This site on the gamma-glutamylcyclotransferase AIG2-like domain-containing protein from Nitrospinota posed a mixed chemical problem. Its strands and nearby loops presented aromatic rings beside positively charged side chains and exposed backbone, so a nanobody had to cover greasy surface while finding partners for polar groups. Every structure and binding outcome described here was predicted by computer, and none was measured.

Target sequence: MANMINFFTYGELMNPKVMEEHGLQYNALFCVSLSAWRLVFNKIPFEENAPPELGLANIVPSQNGLGMMEGVLYEMDERYLPQLDELHRSPKEYQRKTMRFTKHDFTSISGFVYVAREGTTSDNLRPSKAILQKIRSAKKNMQMLYFSRLMNMPTYD

Starting nanobody: EVQLVESGGGLVQPGGSLTLSCAASGSNFIFAVMAWYRQAPGKKRELVAGIMGAYYTKYMDSVKGRFTISRDNAKNSVYLQMNSLRAEDTAVYYCTAIALDLRELDNSDYWGQGTLVTVSS

Backbone model:
Amino acid sequence: MANMINFFTYGELMNPKVMEEHGLQYNALFCVSLSAWRLVFNKIPFEENAPPELGLANIVPSQNGLGMMEGVLYEMDERYLPQLDELHRSPKEYQRKTMRFTKHDFTSISGFVYVAREGTTSDNLRPSKAILQKIRSAKKNMQMLYFSRLMNMPTYD
Amino acid sequence: EVQLVESGGGLVQPGGSLTLSCAASGSNFIFAVMAWYRQAPGKKRELVAGIMGAYYTKYMDSVKGRFTISRDNAKNSVYLQMNSLRAEDTAVYYCTAIALDLRELDNSDYWGQGTLVTVSS
């Protein structure tokens, strides 16, 4: 029996083509909700020569707990975990956390998510247009209002 | 520690009404998703109704129009108003929550002990 993991992503890897480009295989994907958290772009890029206003995707607790965000949950073989850690420069840049996610039928499912480590974030950073374009691939599985708010975020470019 | 405490179950005649209540408690927790599940003898546990965010609700088909879920965030409480009750609504009803731990910055599932609803003439 294969050992399976559930990987939640909220950035570029929401686009299945990006998963494929990295050689990451999965058995299933679906859009899920993560309540009491919100998507931000406050993670300092890994490369020192990145544009100074560029922020990578991250998540932070929502004020008062009423916030909700959406992302893609991939069911995949645990053998891909080292590759996922490498892509996220874990544990130095992002750390894994186990969370409960809610499917659209309200069933809950356990999985893990990468969250930026303390000291690796900065305020007033913005996503690139390229990042937002990749997230658009998940549009059909998102709440229309949430998607519209996400796509209206200012970019650095 | 997180505790979910259900109340309001009991014996009721077909066509009657009950209100279930669930109070959630826990220092340093935010209760983000709350729901009611039920389990009748010999059957799988099933979602009855859930509430997420400010206004997103879901009901199982057989209770839609008869049951109403609501929440009071100031009291960390969720309610299930059950009207026009039928024999097939007989089950143990469980309150559930996904709660964010503000210290660990992660979340987990929590379940109450259940409250019995019996619909019988």

Residues are numbered sequentially along each chain, without an antibody numbering scheme. In the starting model, binder Val33, Leu47, Met52 and Lys58 gathered around target Phe106, while the third binding loop, CDR3, lay against target Trp37 and Arg100. Each step made one substitution in the parent, meaning the best nanobody so far.

## Step 1: Ala32

Tyrosine in place of Ala32, in CDR1, weakened predicted binding. The alanine had rested against target Ser35, and the variant could not be placed on the target with confidence. A ring may have been too large for that space.

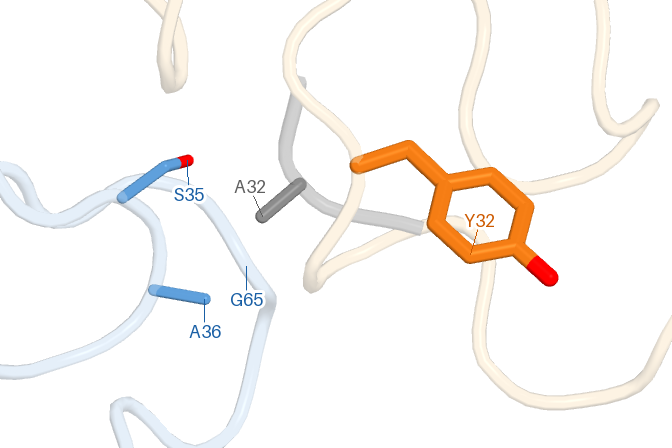
Tyrosine (orange) in place of binder Ala32 (gray), with target Ser35, Ala36 and Gly65 (blue). These views use one predicted model apiece and draw its polar contacts as dashes; the text counts only contacts that most of the models share.

## Step 2: Gly50

Lysine in place of Gly50, in CDR2, came out far behind in the prediction. The glycine had only grazed target Phe106, and the variant had no reliable pose. A long, charged side chain probably fitted poorly beside that ring.

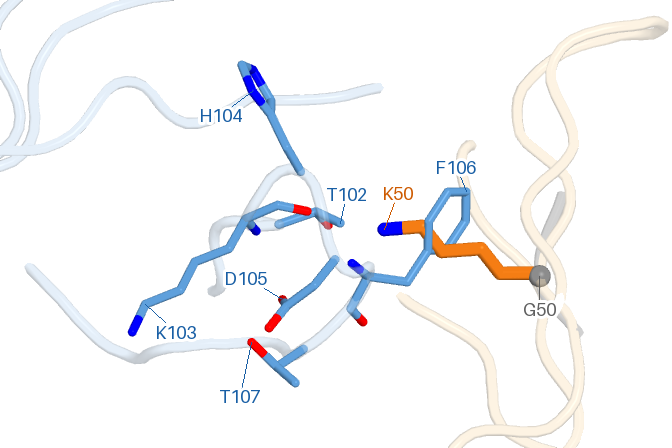
Lysine in place of binder Gly50, laid onto the parent's pose, with target Thr102 through Thr107.

## Step 3: Asp109

With glutamate in place of Asp109, in CDR3, predicted binding was much stronger, and this variant became the parent. Both acids lay against target Arg100, formed a salt bridge with it and hydrogen-bonded to target Ser108. The unchanged contacts did not explain the gain, though the extra methylene may have allowed better geometry.

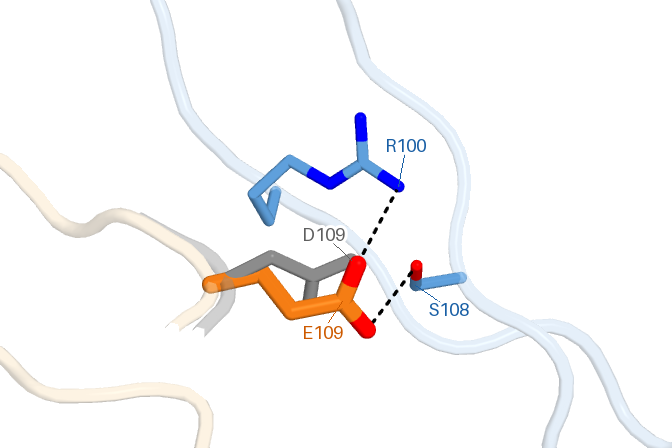
Glutamate in place of binder Asp109, with target Arg100 and Ser108.

## Step 4: Glu104

Leucine in place of Glu104, in CDR3, strengthened the modelled interaction and was carried forward. Either residue bonded to target Lys97 through its own backbone. Nearby, binder Asn107 traded a contact with target Met99 and a hydrogen bond to the Arg100 backbone for bonds to target Trp37 and the Ser35 backbone. The benefit may therefore have come from the loop resettling.

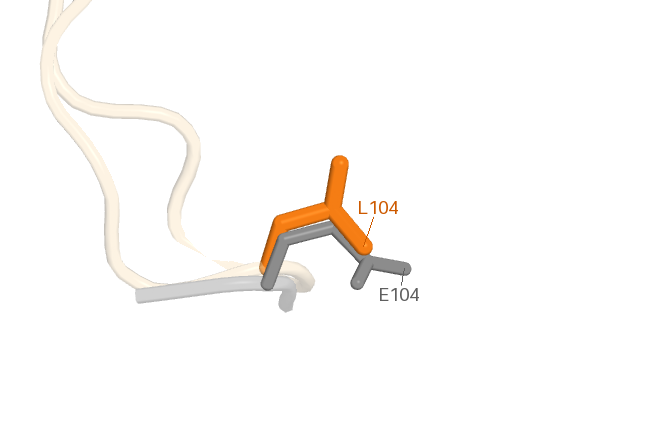
Leucine in place of binder Glu104, with no target residue close enough to draw.

## Step 5: Gly50

Alanine in place of Gly50 came out behind in the prediction. The new methyl group reached target Phe106, but binder Val33 lost contact with that ring, and binder Leu105 lost its backbone bond to target Lys97. Together with the lysine result, this suggested that there was little room for any side chain here.

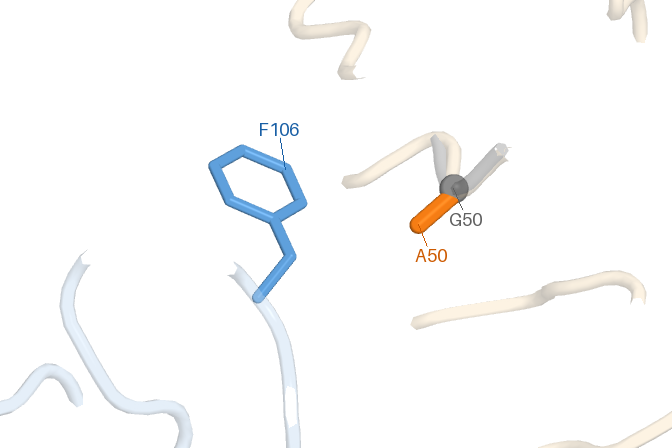
Alanine in place of binder Gly50, with target Phe106.

## Step 6: Glu109

Isoleucine in place of Glu109 made predicted binding much weaker. It still touched target Arg100 but could form neither the salt bridge nor the hydrogen bond to target Ser108. Binder Asn107 also lost its bonds to target Ser35 and Trp37. Nonpolar contact apparently could not replace the carboxylate.

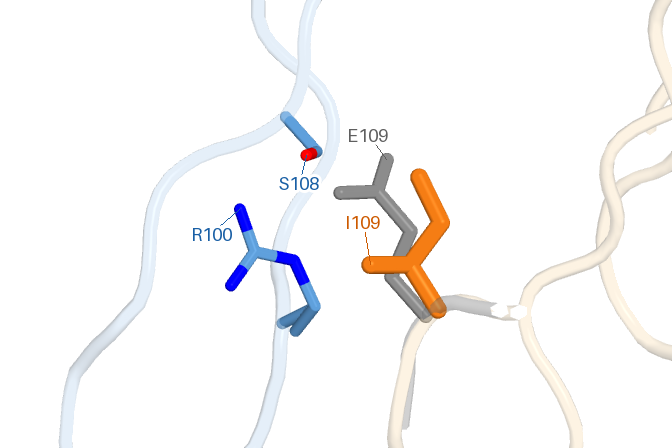
Isoleucine in place of binder Glu109, with target Arg100 and Ser108.

## Step 7: Ser108

With leucine in place of the binder's Ser108, in CDR3, the modelled interaction got weaker. Both residues only brushed target Arg100, so the contacts left the loss unexplained.

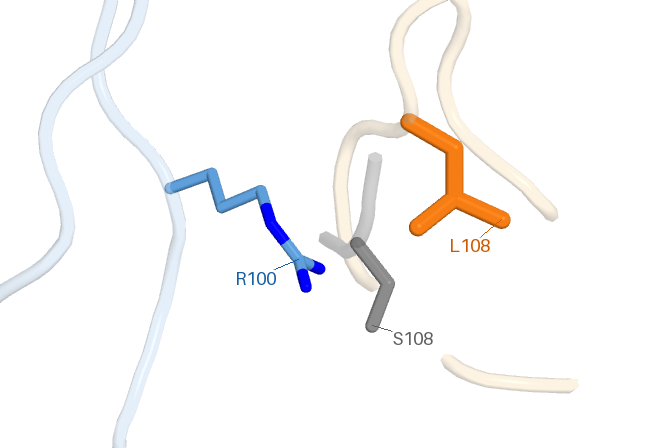
Leucine in place of binder Ser108, with target Arg100.

## Step 8: Asn107

Aspartate in place of Asn107, in CDR3, fell far behind in the prediction. It gained a salt bridge to target Arg100 but gave up the hydrogen bonds to target Trp37 and the Ser35 backbone, and binder Leu47 left target Phe106. Asparagine's amide can donate hydrogen bonds, whereas a carboxylate only accepts them, and that ability probably mattered more than added charge.

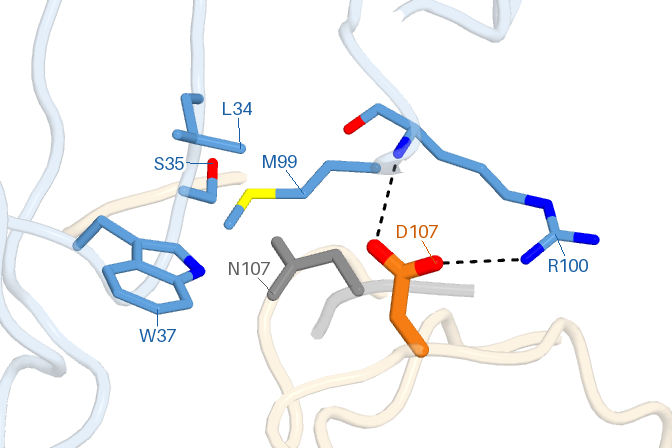
Aspartate in place of binder Asn107, with target Ser35, Trp37 and Arg100.

## Step 9: Asp106

Valine in place of Asp106, in CDR3, came out ahead in the prediction and joined the parent. The aspartate had made only glancing contact with target Trp37, Thr98 and Met99, whereas valine settled against target Lys97. Lysine has a long hydrocarbon stem, which may explain why a nonpolar neighbour suited it.

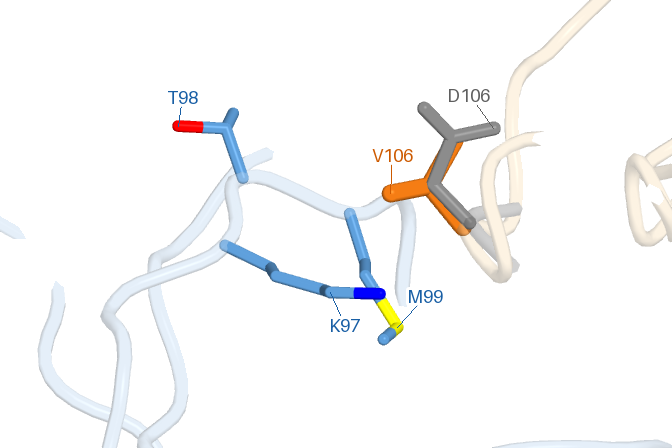
Valine in place of binder Asp106, with target Lys97, Thr98 and Met99.

## Step 10: Tyr55

Serine in place of Tyr55, in CDR2, left predicted binding about the same, so the parent stayed. Neither residue touched the target consistently, and contacts shifted elsewhere with no clear net effect.

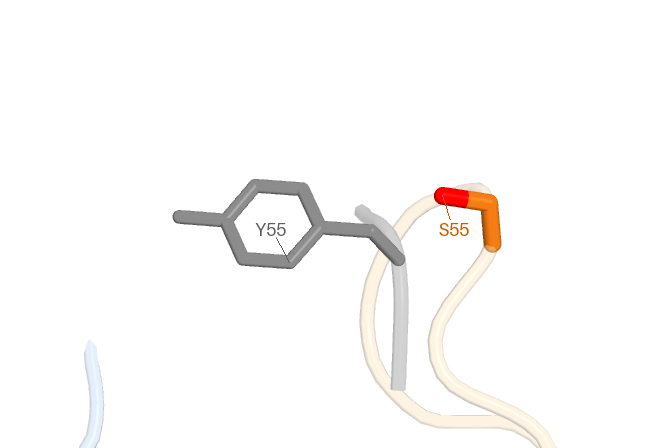
Serine in place of binder Tyr55, with no target residue close enough to draw.

## Step 11: Leu100

Arginine in place of Leu100, in CDR3, weakened the modelled interaction. Leucine had lain against target Ala36 and Trp37. Arginine touched target Trp37 and Pro61 and hydrogen-bonded to the backbone of target Ala36 and Ser62. Those bonds may not have repaid the cost of drawing a charged group out of water.

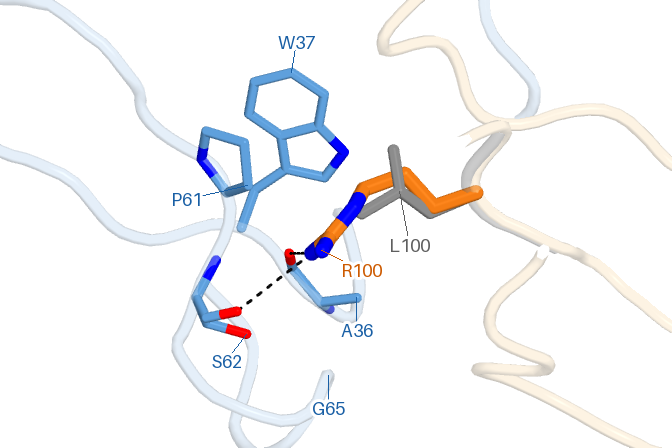
Arginine in place of binder Leu100, with target Ala36, Trp37, Pro61 and Ser62.

## Step 12: Lys58

Alanine in place of Lys58, in CDR2, came out about level in the prediction and was not kept. Contact with target Phe106 survived while that with target Asp105 disappeared, suggesting that the lysine gained little from the nearby acid.

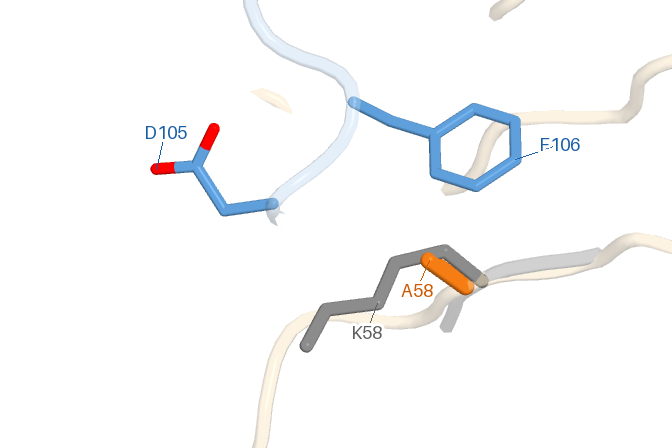
Alanine in place of binder Lys58, with target Asp105 and Phe106.

## Step 13: Glu109

With arginine in place of Glu109, predicted binding was far weaker. The links to target Arg100 and Ser108 gave way to a hydrogen bond to the backbone of target Phe106, and binder Ile98 also lost touch with target Arg100. Repulsion between the arginines probably compounded the loss of the acid.

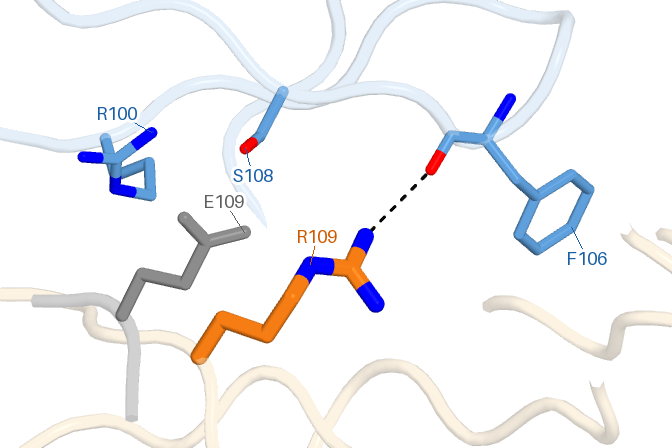
Arginine in place of binder Glu109, with target Arg100, Phe106 and Ser108.

## Step 14: Leu105

Alanine in place of Leu105, in CDR3, made no clear difference to the modelled interaction, and leucine stayed. Alanine preserved both the contact with target Trp37 and the backbone bond to target Lys97, so the longer side chain seemed dispensable.

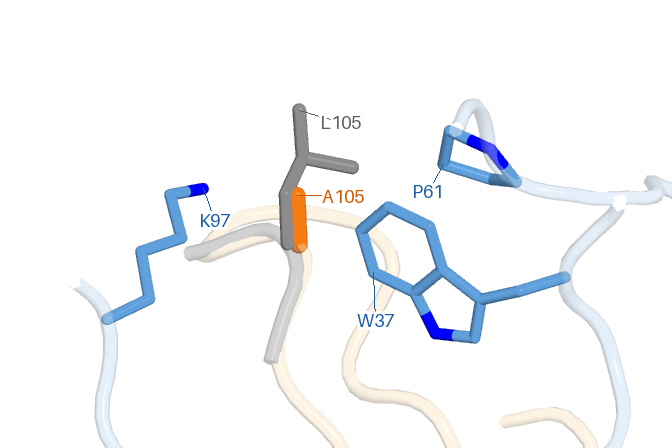
Alanine in place of binder Leu105, with target Trp37, Pro61 and Lys97.

## Step 15: Leu105

Tryptophan in place of Leu105 roughly tied with the parent in the prediction and was set aside. It kept leucine's contacts and also reached target Val60 and Pro61. With small and large residues faring alike, this position may have contributed mainly through its backbone.

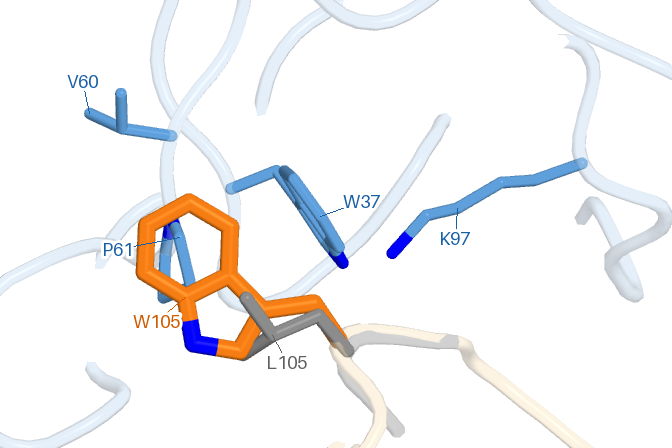
Tryptophan in place of binder Leu105, with target Trp37, Val60, Pro61 and Lys97.

## Step 16: Ile51

Leucine in place of Ile51, in CDR2, left predicted binding essentially unchanged, and the parent stood. Both isomers merely skimmed target Phe106.

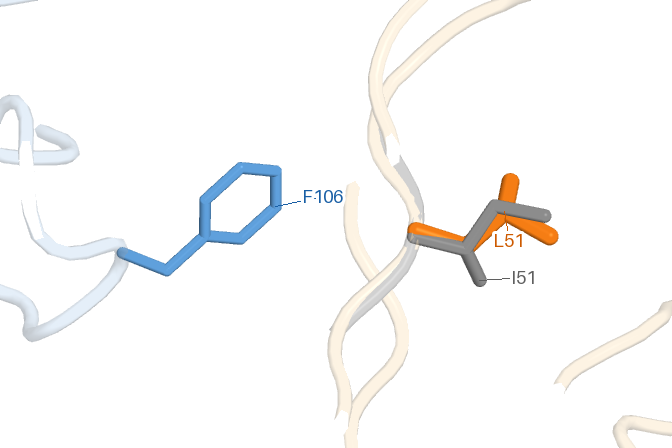
Leucine in place of binder Ile51, with target Phe106.

## Step 17: Lys58

With tyrosine in place of Lys58, the modelled interaction held about steady, so lysine remained. Both touched target Asp105 and Phe106, and a new hydrogen bond from binder Tyr56 to target Gln143 brought no evident advantage.

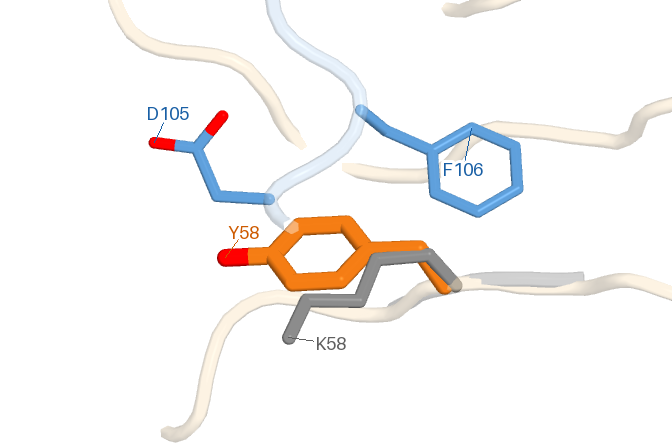
Tyrosine in place of binder Lys58, with target Asp105 and Phe106.

## The resulting design

The best design carried leucine in place of Glu104, valine in place of Asp106 and glutamate in place of Asp109. Its interface was modelled with confidence, and its predicted binding was much stronger than that of the starting nanobody.

Final nanobody: EVQLVESGGGLVQPGGSLTLSCAASGSNFIFAVMAWYRQAPGKKRELVAGIMGAYYTKYMDSVKGRFTISRDNAKNSVYLQMNSLRAEDTAVYYCTAIALDLRLLVNSEYWGQGTLVTVSS

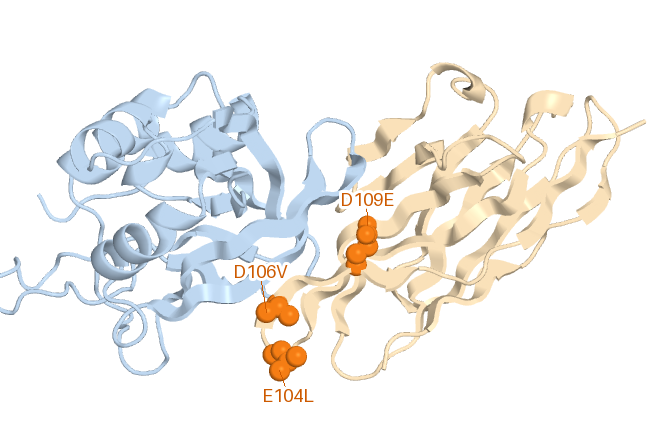
The whole final complex, with the target pale blue, the binder pale orange and the side chains that differ from the start as orange spheres.

The predictions favored a polar core in CDR3: an acid at binder position 109, preferably glutamate, facing target Arg100 and Ser108, and asparagine at binder position 107, bonding to target Ser35 and Trp37. Around that core they preferred nonpolar binder residues to the charged ones tried, with Leu100 against target Ala36 and Trp37, Val106 against target Lys97, and Leu104 perhaps shaping the loop. Binder Leu47, Met52 and Lys58 covered target Phe106, beside which binder position 50 did best as glycine.

They disfavored bulk at binder positions 32 and 108, a nonpolar or positive residue at 109, aspartate at 107 and arginine at 100, even where new bonds appeared. Binder positions 51, 55, 58 and 105 tolerated the substitutions tried, with no clear predicted gain.